Q: What is the starting design, and how does it sit on its target?

The target is a diguanylate cyclase from Gammaproteobacteria, possibly a single domain: MHIDHINISAPKAVLAIEKDFFCKVFQLAIGYRPNFSRNGYWLYATQTDSKDKNALVHLTESDEHSASPVKHYLDHVAFQLTGLARLLAKLDELGISYRTDSLPDIVMTQVFFTSPAGIGLEANFLNEIISP

The binder is an antibody Fv: VH: QVQLVQSGAEVKKPGASVKVSCKGSGYTLLYSTIHWVRQAPGQRLEWIGEIEFGLQYTKYNQKFKGRVTLTVDISASTAYMELSSLRSEDTAVYYCARAAVTNYTYKFDIWGQGTLVTVSS VL: DVVMTQSPLSLPVTPGEPASISCRSSQSLLNEFGRNTLNWYLQKPGQSPQLLIYGASNRASGVPDRFSGSGSGTDFTLKISRVEAEDVGVYYCMQSLQLPFTFGQGTKVEIK

The two are predicted to dock like this:
Amino acid sequence: MHIDHINISAPKAVLAIEKDFFCKVFQLAIGYRPNFSRNGYWLYATQTDSKDKNALVHLTESDEHSASPVKHYLDHVAFQLTGLARLLAKLDELGISYRTDSLPDIVMTQVFFTSPAGIGLEANFLNEIISP
Amino acid sequence: QVQLVQSGAEVKKPGASVKVSCKGSGYTLLYSTIHWVRQAPGQRLEWIGEIEFGLQYTKYNQKFKGRVTLTVDISASTAYMELSSLRSEDTAVYYCARAAVTNYTYKFDIWGQGTLVTVSS
Amino acid sequence: DVVMTQSPLSLPVTPGEPASISCRSSQSLLNEFGRNTLNWYLQKPGQSPQLLIYGASNRASGVPDRFSGSGSGTDFTLKISRVEAEDVGVYYCMQSLQLPFTFGQGTKVEIK
């Protein structure tokens, strides 16, 4: 068993920003999506292995969802990546707020930030550390 | 090239309103919070308020209670500050700035060029 | 409101010499995560402010290493190890611990 995808539902304007955010920060690409009655995007990993494309993030247009300043019980979703220095440079370039933590016992760096729709996110990097 | 471009100088009479725009180039504003700061002649910088560009939550300096409104136009990549019931002491240069929080500390890393608002009878 | 007090308010300097600017806050600027919520900005003549230092001691991108920030709690210092002609302008500290964010009076640095 594995997680197939996450779905984020938001009004049209917020969803467009969310799509751009995931494409820029996580290097995802818009791909095939069935012709559903609700508008949206399926975002695919841009792996060099072209065998199986995976739509990791589904975005669904919904006027029934709204942002909330109250923390949700679902605190964040984590993605394991490579290229810590590139991610931090991209976050700085885009003006995205973030924090970093180190887990020295397993040699992992964590980067925590929030999507434009208010979704808590973690990018983590095995065997990569922040250069002094 | 990343920059914030503000609307031009304004001359207003007491009691009028002014709306200053702040347009980001590229993706400058989309993922951040926009702050507004002013500087009256010979005075220190004064924080007016902030707006989250995506979620549009606002916070205001209580000093400006009821006179300031911050808005955004997402499709135009533009933030706006409207100040109403103008007084002569509102004469200042008004700045917009992009903010981010890195490891629990704020930084205003990109500033607009400033907009002079003159309030005179 | 948190009161920010800078000294000196005027600092004539000779190029090549060090300079030091003090900023004091009316309360500790340490947040609940142990970080000092103090920034330094430079406003060069005719320009908008630019970020020099955030979190008391972190240089912003593109800021020369002759600028350094130090201090904790209520007392902070900006140092310029060797002043250059391009460093003239007004230096401001700003606290971001609580709203409203507040600035010091400014320190005007000018060439003697």
């Amino acid at each position: 068993m594995h997680i197939d995808h996450i779905n984020i539902s938001a009004p049209k304007a917020v969803l467009a920003i969310e799509k751009d955010f995931f494409c820029k920060v996580f290097q995802l690409a818009i791909g095939y999506r069935p012709n559903f009655s609700r508008n949206g995007y399926w975002l695919y990993a841009t792996q060099t292995d072209s065998k199986d494309k995976n739509a990791l993030v589904h975005l669904t247009e919904s006027d029934e969802h709204s942002a909330s300043p109250v923390k949700h019980y679902l605190d964040h979703v984590a993605f394991q990546l490579t290229g810590l220095a590139r991610l931090l440079a991209k976050l700085d370039e885009l003006g995205i707020s973030y924090r970093t933590d180190s887990l020295p016992d397993i040699v992992m760096t964590q980067v925590f930030f929030t999507s434009p729709a208010g979704i808590g996110l973690e990018a983590n990097f095995l065997n990569e550390i922040i250069s002094p | 090239q990343v920059q914030l471009v503000q609307s031009g100088a304004e001359v207003k009479k007491p009691g009028a309103s002014v709306k200053v725009s702040c347009k980001g180039s590229g993706y400058t504003l989309l993922y951040s919070t926009i702050h507004w700061v002013r500087q009256a002649p010979g005075q220190r910088l004064e924080w007016i308020g902030e707006i989250e560009f995506g979620l549009q939550y606002t916070k205001y300096n209580q000093k400006f209670k009821g006179r300031v409104t911050l808005t955004v136009d997402i499709s135009a990549s533009t933030a706006y500050m409207e100040l109403s019931s103008l007084r002569s002491e509102d004469t200042a240069v008004y700045y917009c700035a992009r903010a981010a929080v890195t490891n629990y500390t704020y930084k205003f890393d990109i500033w607009g060029q400033g907009t002079l608002v003159t309030v005179s009878s | 409101d948190v009161v920010m007090t800078q000294s000196p308010l005027s600092l004539p300097v000779t190029p090549g010499e060090p300079a030091s600017i003090s900023c004091r806050s009316s309360q500790s600027l340490l947040n609940e995560f142990g970080r000092n919520t103090l920034n330094w900005y430079l406003q060069k003549p005719g320009q908008s402010p630019q970020l020099l230092i955030y979190g008391a001691s972190n240089r912003a991108s593109g800021v020369p290493d002759r600028f350094s920030g130090s201090g904790s709690g209520t007392d902070f210092t900006l140092k310029i190890s060797r002043v250059e002609a391009e460093d003239v302008g007004v230096y401001y500290c700003m606290q971001s611990l609580q709203l409203p964010f507040t600035f010091g009076q400014g320190t005007k640095v000018e060439i003697k």

A: All structures and outcomes here are computed predictions, untested by experiment. With each chain numbered sequentially, VH Tyr31 in CDR-H1 rests on a hydrophobic target patch, while VH Val101 and Asn103 in CDR-H3 pair their backbones with that of target Tyr98. CDR-H2 adds contacts around target Ala67 to Pro69. VL makes no steady contact.

Q: What does VH N103Y do?

A: Besides its backbone pairing, VH Asn103 hydrogen-bonds to target Thr100. With tyrosine, predicted affinity decreases sharply, and no reliable pose emerges. The ring may be too bulky to preserve those bonds.

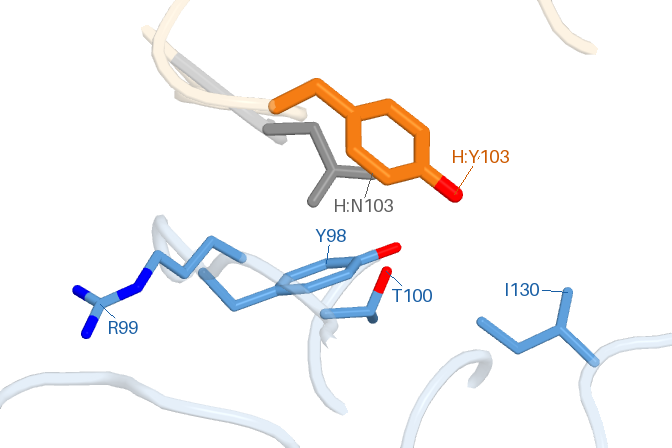
VH N103Y overlaid on the earlier pose near target Tyr98, Arg99 and Thr100, with the old side chain gray, the new one orange and target residues blue. Dashes in these pictures mark polar contacts in a single prediction; the discussion ignores those that don't recur across predictions.

Q: How about VH Y31D with VH A100H?

A: VH Tyr31 lies against target Ile17, Phe21, Leu94, Ile96 and Pro116 and hydrogen-bonds to the Phe21 backbone; VH Ala100 touches target Gly95. The calculation strongly disfavors the pair and cannot place the antibody with confidence. A charge in the hydrophobic patch or crowding at the glycine could be responsible.

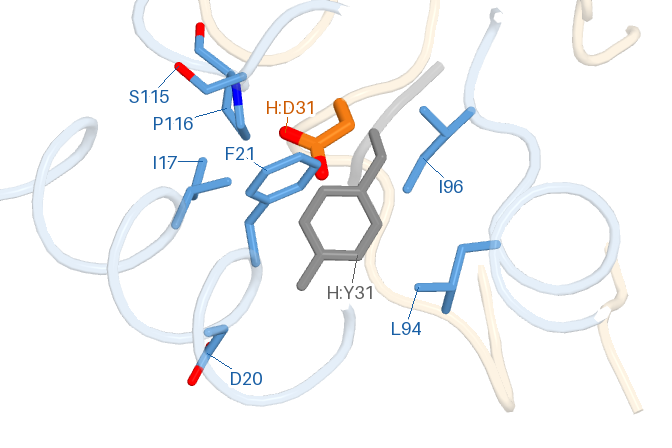
VH Y31D overlaid on the earlier pose, among target Ile17, Phe21, Leu94 and Ile96.

Q: And VH Y31M with VH N103Q?

A: The old residues contact the hydrophobic patch and the target's Tyr98 strand, respectively. The modelled interaction gets much weaker, with no dependable pose. Both replacements keep some of the original chemistry, so shape may matter, but their effects cannot be separated.

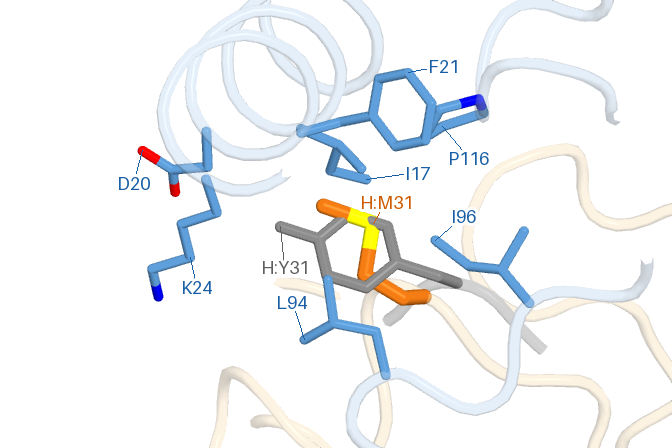
VH Y31M beside target Ile17, Phe21, Leu94 and Ile96.

Q: What happens with VH T102W and VH Y104E?

A: VH Thr102 leans on target Tyr98, and VH Tyr104 both touches and hydrogen-bonds to target Arg99. Computed binding goes down steeply, and the pose is uncertain. Glutamate could in principle pair with arginine, but the lost ring or tryptophan's bulk may outweigh that.

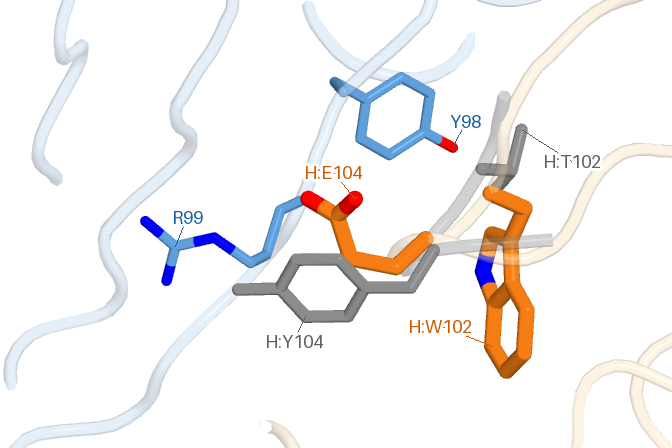
VH T102W and Y104E beside target Tyr98 and Arg99.

Q: What about VL F33Y?

A: VL Phe33, in CDR-L1, has no consistent contact with the target. Predicted affinity increases, and this mutant becomes the baseline for further replacements. The tyrosine has no consistent contact either, so the contacts do not explain the gain.

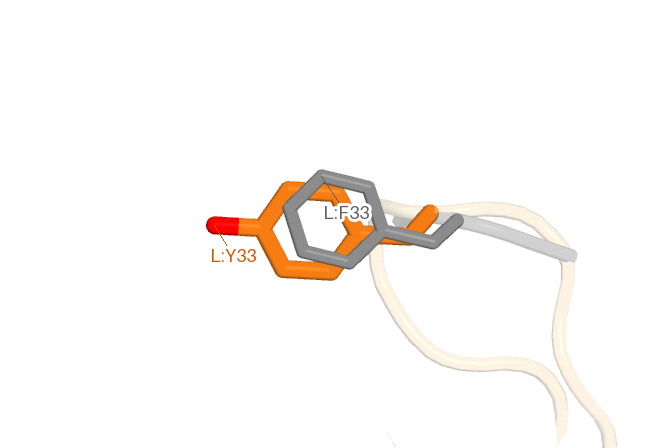
VL F33Y, with no target residue near enough to draw.

Q: How does VH T102E fare?

A: It replaces the threonine against target Tyr98. The mutant is far inferior to the baseline by the score and has no trustworthy pose. This position may need a compact side chain, which would also fit the earlier tryptophan mutant.

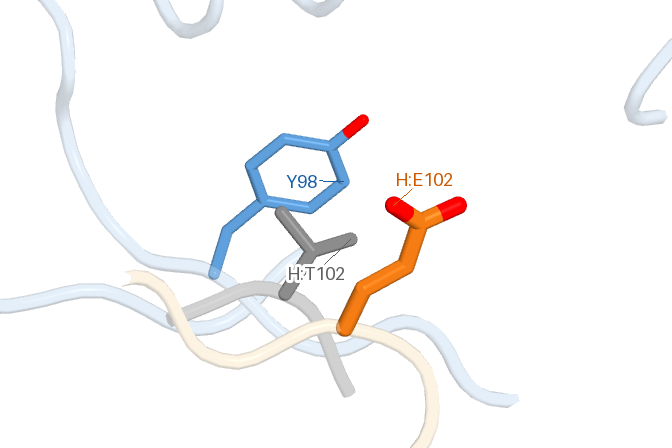
VH T102E next to target Tyr98.

Q: And VH Y31I together with VH T102W?

A: In this baseline, VH Tyr31 covers its patch and also hydrogen-bonds to target Asp20, while VH Thr102 still meets target Tyr98. Predicted affinity decreases greatly, leaving the placement unresolved. Both mutants carrying this tryptophan fare badly, though neither isolates it.

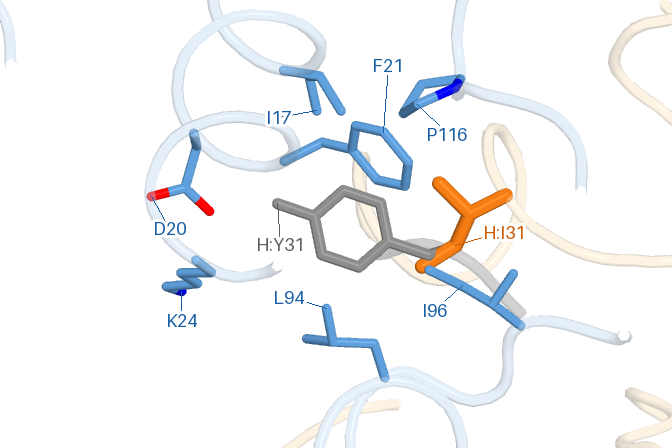
VH Y31I near target Ile17, Asp20, Phe21 and Leu94.

Q: What does VH Y27R change?

A: VH Tyr27, in CDR-H1, rests against target Asp20 and Lys24. Computed binding stays about level, so the baseline keeps tyrosine. The arginine forms a salt bridge with Asp20 but sits near the positive Lys24, and attraction and repulsion may cancel.

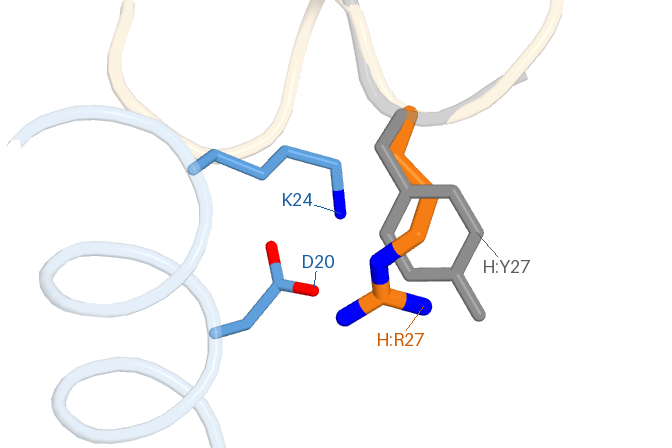
VH Y27R beside target Asp20 and Lys24.

Q: What about VH Y31D alone?

A: This removes the ring on the hydrophobic patch and its hydrogen bonds to target Asp20 and Phe21. The modelled interaction gets far weaker, and no pose is convincing. A short, negative side chain probably suits neither the nonpolar surface nor the nearby Asp20.

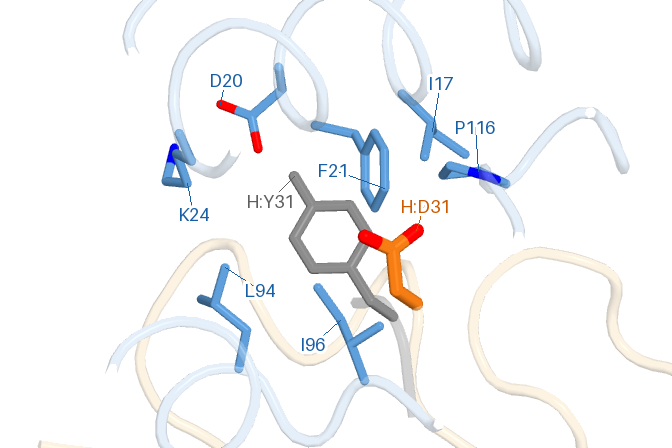
VH Y31D overlaid on the earlier pose, near target Asp20, Phe21, Leu94 and Ile96.

Q: And VH Y31F?

A: The same tyrosine, with its patch contacts and hydrogen bonds, loses only its hydroxyl. The mutant is favored by the calculation and becomes the baseline, retaining VL F33Y. Phenylalanine keeps the hydrophobic contacts and touches target Asp20 without hydrogen bonding. The ring seems to be what matters, and the hydroxyl's bonds may not repay the cost of removing it from water.

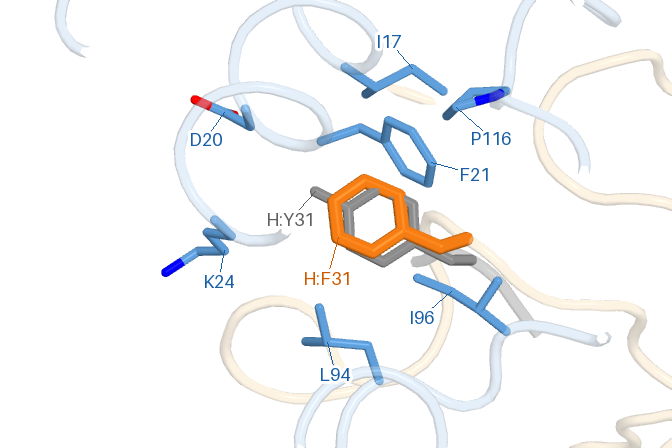
VH Y31F among target Ile17, Asp20, Phe21, Leu94, Ile96 and Pro116.

Q: What comes of VH N103E?

A: VH Asn103 here bonds to target Tyr98 and Thr100 and touches Arg99. Computed binding goes down. Glutamate keeps those interactions and adds packing against Thr100, so the contacts give no clear reason. Partly burying a charge is one possible cost.

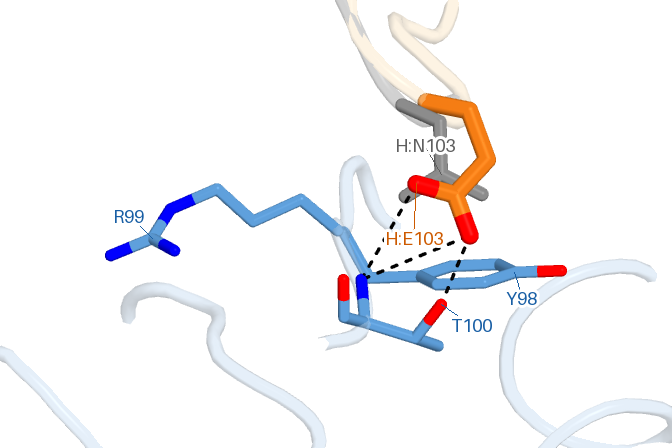
VH N103E along target Tyr98, Arg99 and Thr100.

Q: How about VH A100S?

A: VH Ala100 sits against target Gly95. Predicted affinity is essentially unchanged, and alanine stays. Serine makes the same contact, suggesting that another small residue fits but the hydroxyl adds nothing.

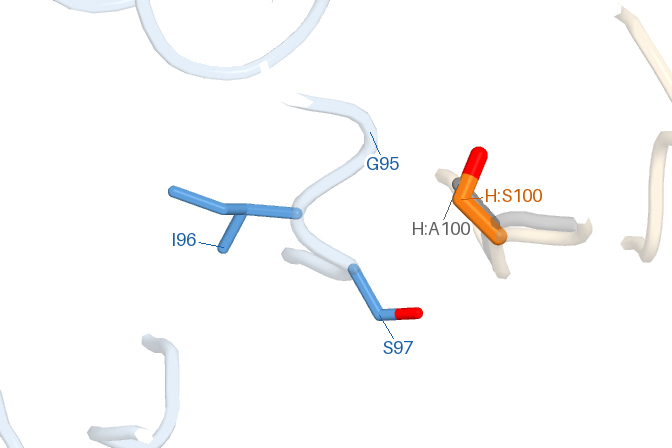
VH A100S near target Gly95, Ile96 and Ser97.

Q: What do VH L30S and VL E32K do together?

A: VH Leu30 only grazes target Ile17, and VL Glu32 has no stable contact. The mutant is superior by the score, and both replacements join the baseline. The serine brushes target Ile17 and Pro116, while the lysine finds no steady partner. These contacts explain little, and neither replacement can be credited alone.

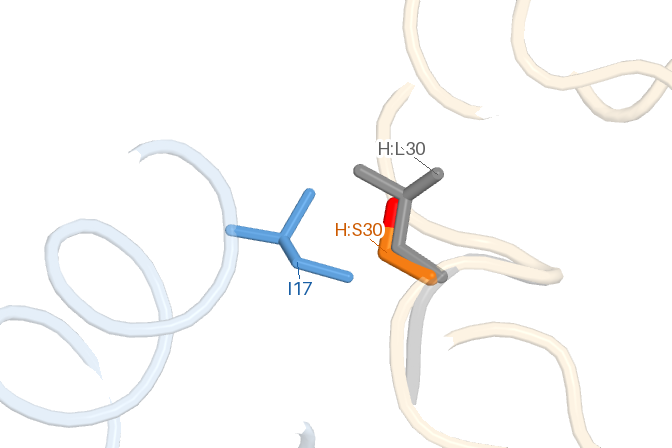
VH L30S beside target Ile17.

Q: And VH R98D with VH N103T?

A: VH Arg98, in CDR-H3, hydrogen-bonds to the backbone of target Glu93 and touches Gly95; VH Asn103 holds the target strand from Tyr98 to Thr100. The pair is heavily disfavored by the calculation, with no credible pose. Aspartate may be repelled by target Asp92 and Glu93, or threonine may disturb the bonds to the strand.

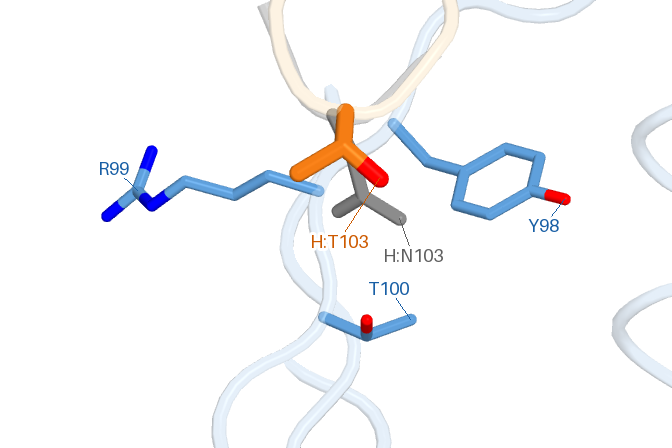
VH N103T overlaid on the earlier pose, beside target Tyr98, Arg99 and Thr100.

Q: What about VH F31M with VH Y104D?

A: VH Phe31 covers the hydrophobic patch, and VH Tyr104 engages target Arg99. The modelled interaction gets weaker. Methionine loses target Ile17 and Pro116, although VH Phe53 picks up Ile17, and aspartate scarcely reaches Arg99. Losing either ring could account for the decline.

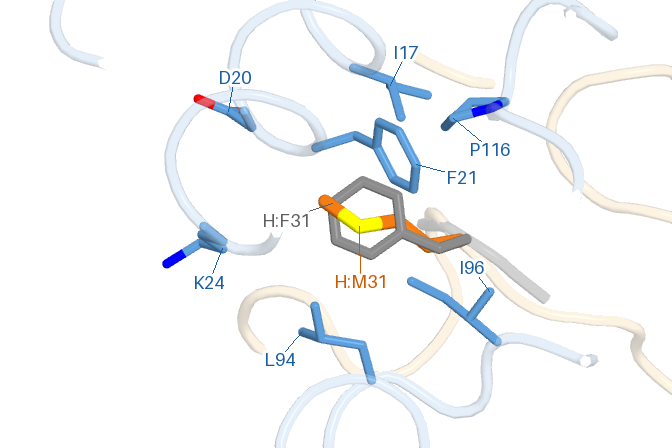
VH F31M among target Ile17, Phe21, Leu94, Ile96 and Pro116.

Q: Which design is best overall?

A: The one carrying VH L30S, VH Y31F, VL E32K and VL F33Y. It is far superior to the start by the score, and its interface is predicted with confidence.

Its sequence is: VH: QVQLVQSGAEVKKPGASVKVSCKGSGYTLSFSTIHWVRQAPGQRLEWIGEIEFGLQYTKYNQKFKGRVTLTVDISASTAYMELSSLRSEDTAVYYCARAAVTNYTYKFDIWGQGTLVTVSS VL: DVVMTQSPLSLPVTPGEPASISCRSSQSLLNKYGRNTLNWYLQKPGQSPQLLIYGASNRASGVPDRFSGSGSGTDFTLKISRVEAEDVGVYYCMQSLQLPFTFGQGTKVEIK

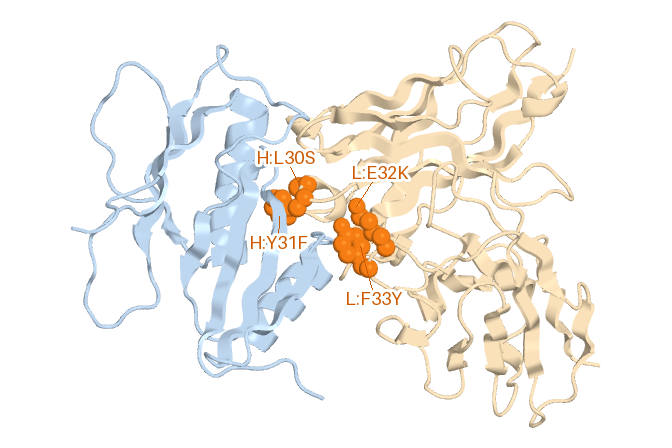
The final complex, with the target pale blue, the binder pale orange and side chains that differ from the start as orange spheres.

Q: What does this target want from a binder?

A: The predictions favor an aromatic ring at VH 31, phenylalanine over tyrosine, on the patch around target Phe21 and Leu94. Along target Tyr98 to Thr100, they favor CDR-H3 backbone pairing with compact, neutral VH Thr102 and Asn103. The best design also keeps VH Tyr104 on target Arg99, VH Arg98 at the target Glu93 backbone and VH Lys107 in a salt bridge with target Asp92, though no mutant isolates their contributions.

VH 27 tolerates arginine and VH 100 serine, and predicted gains can come from outside the main contacts. The calculation argues against aspartate at VH 31, glutamate at VH 102 or 103, and tyrosine at VH 103.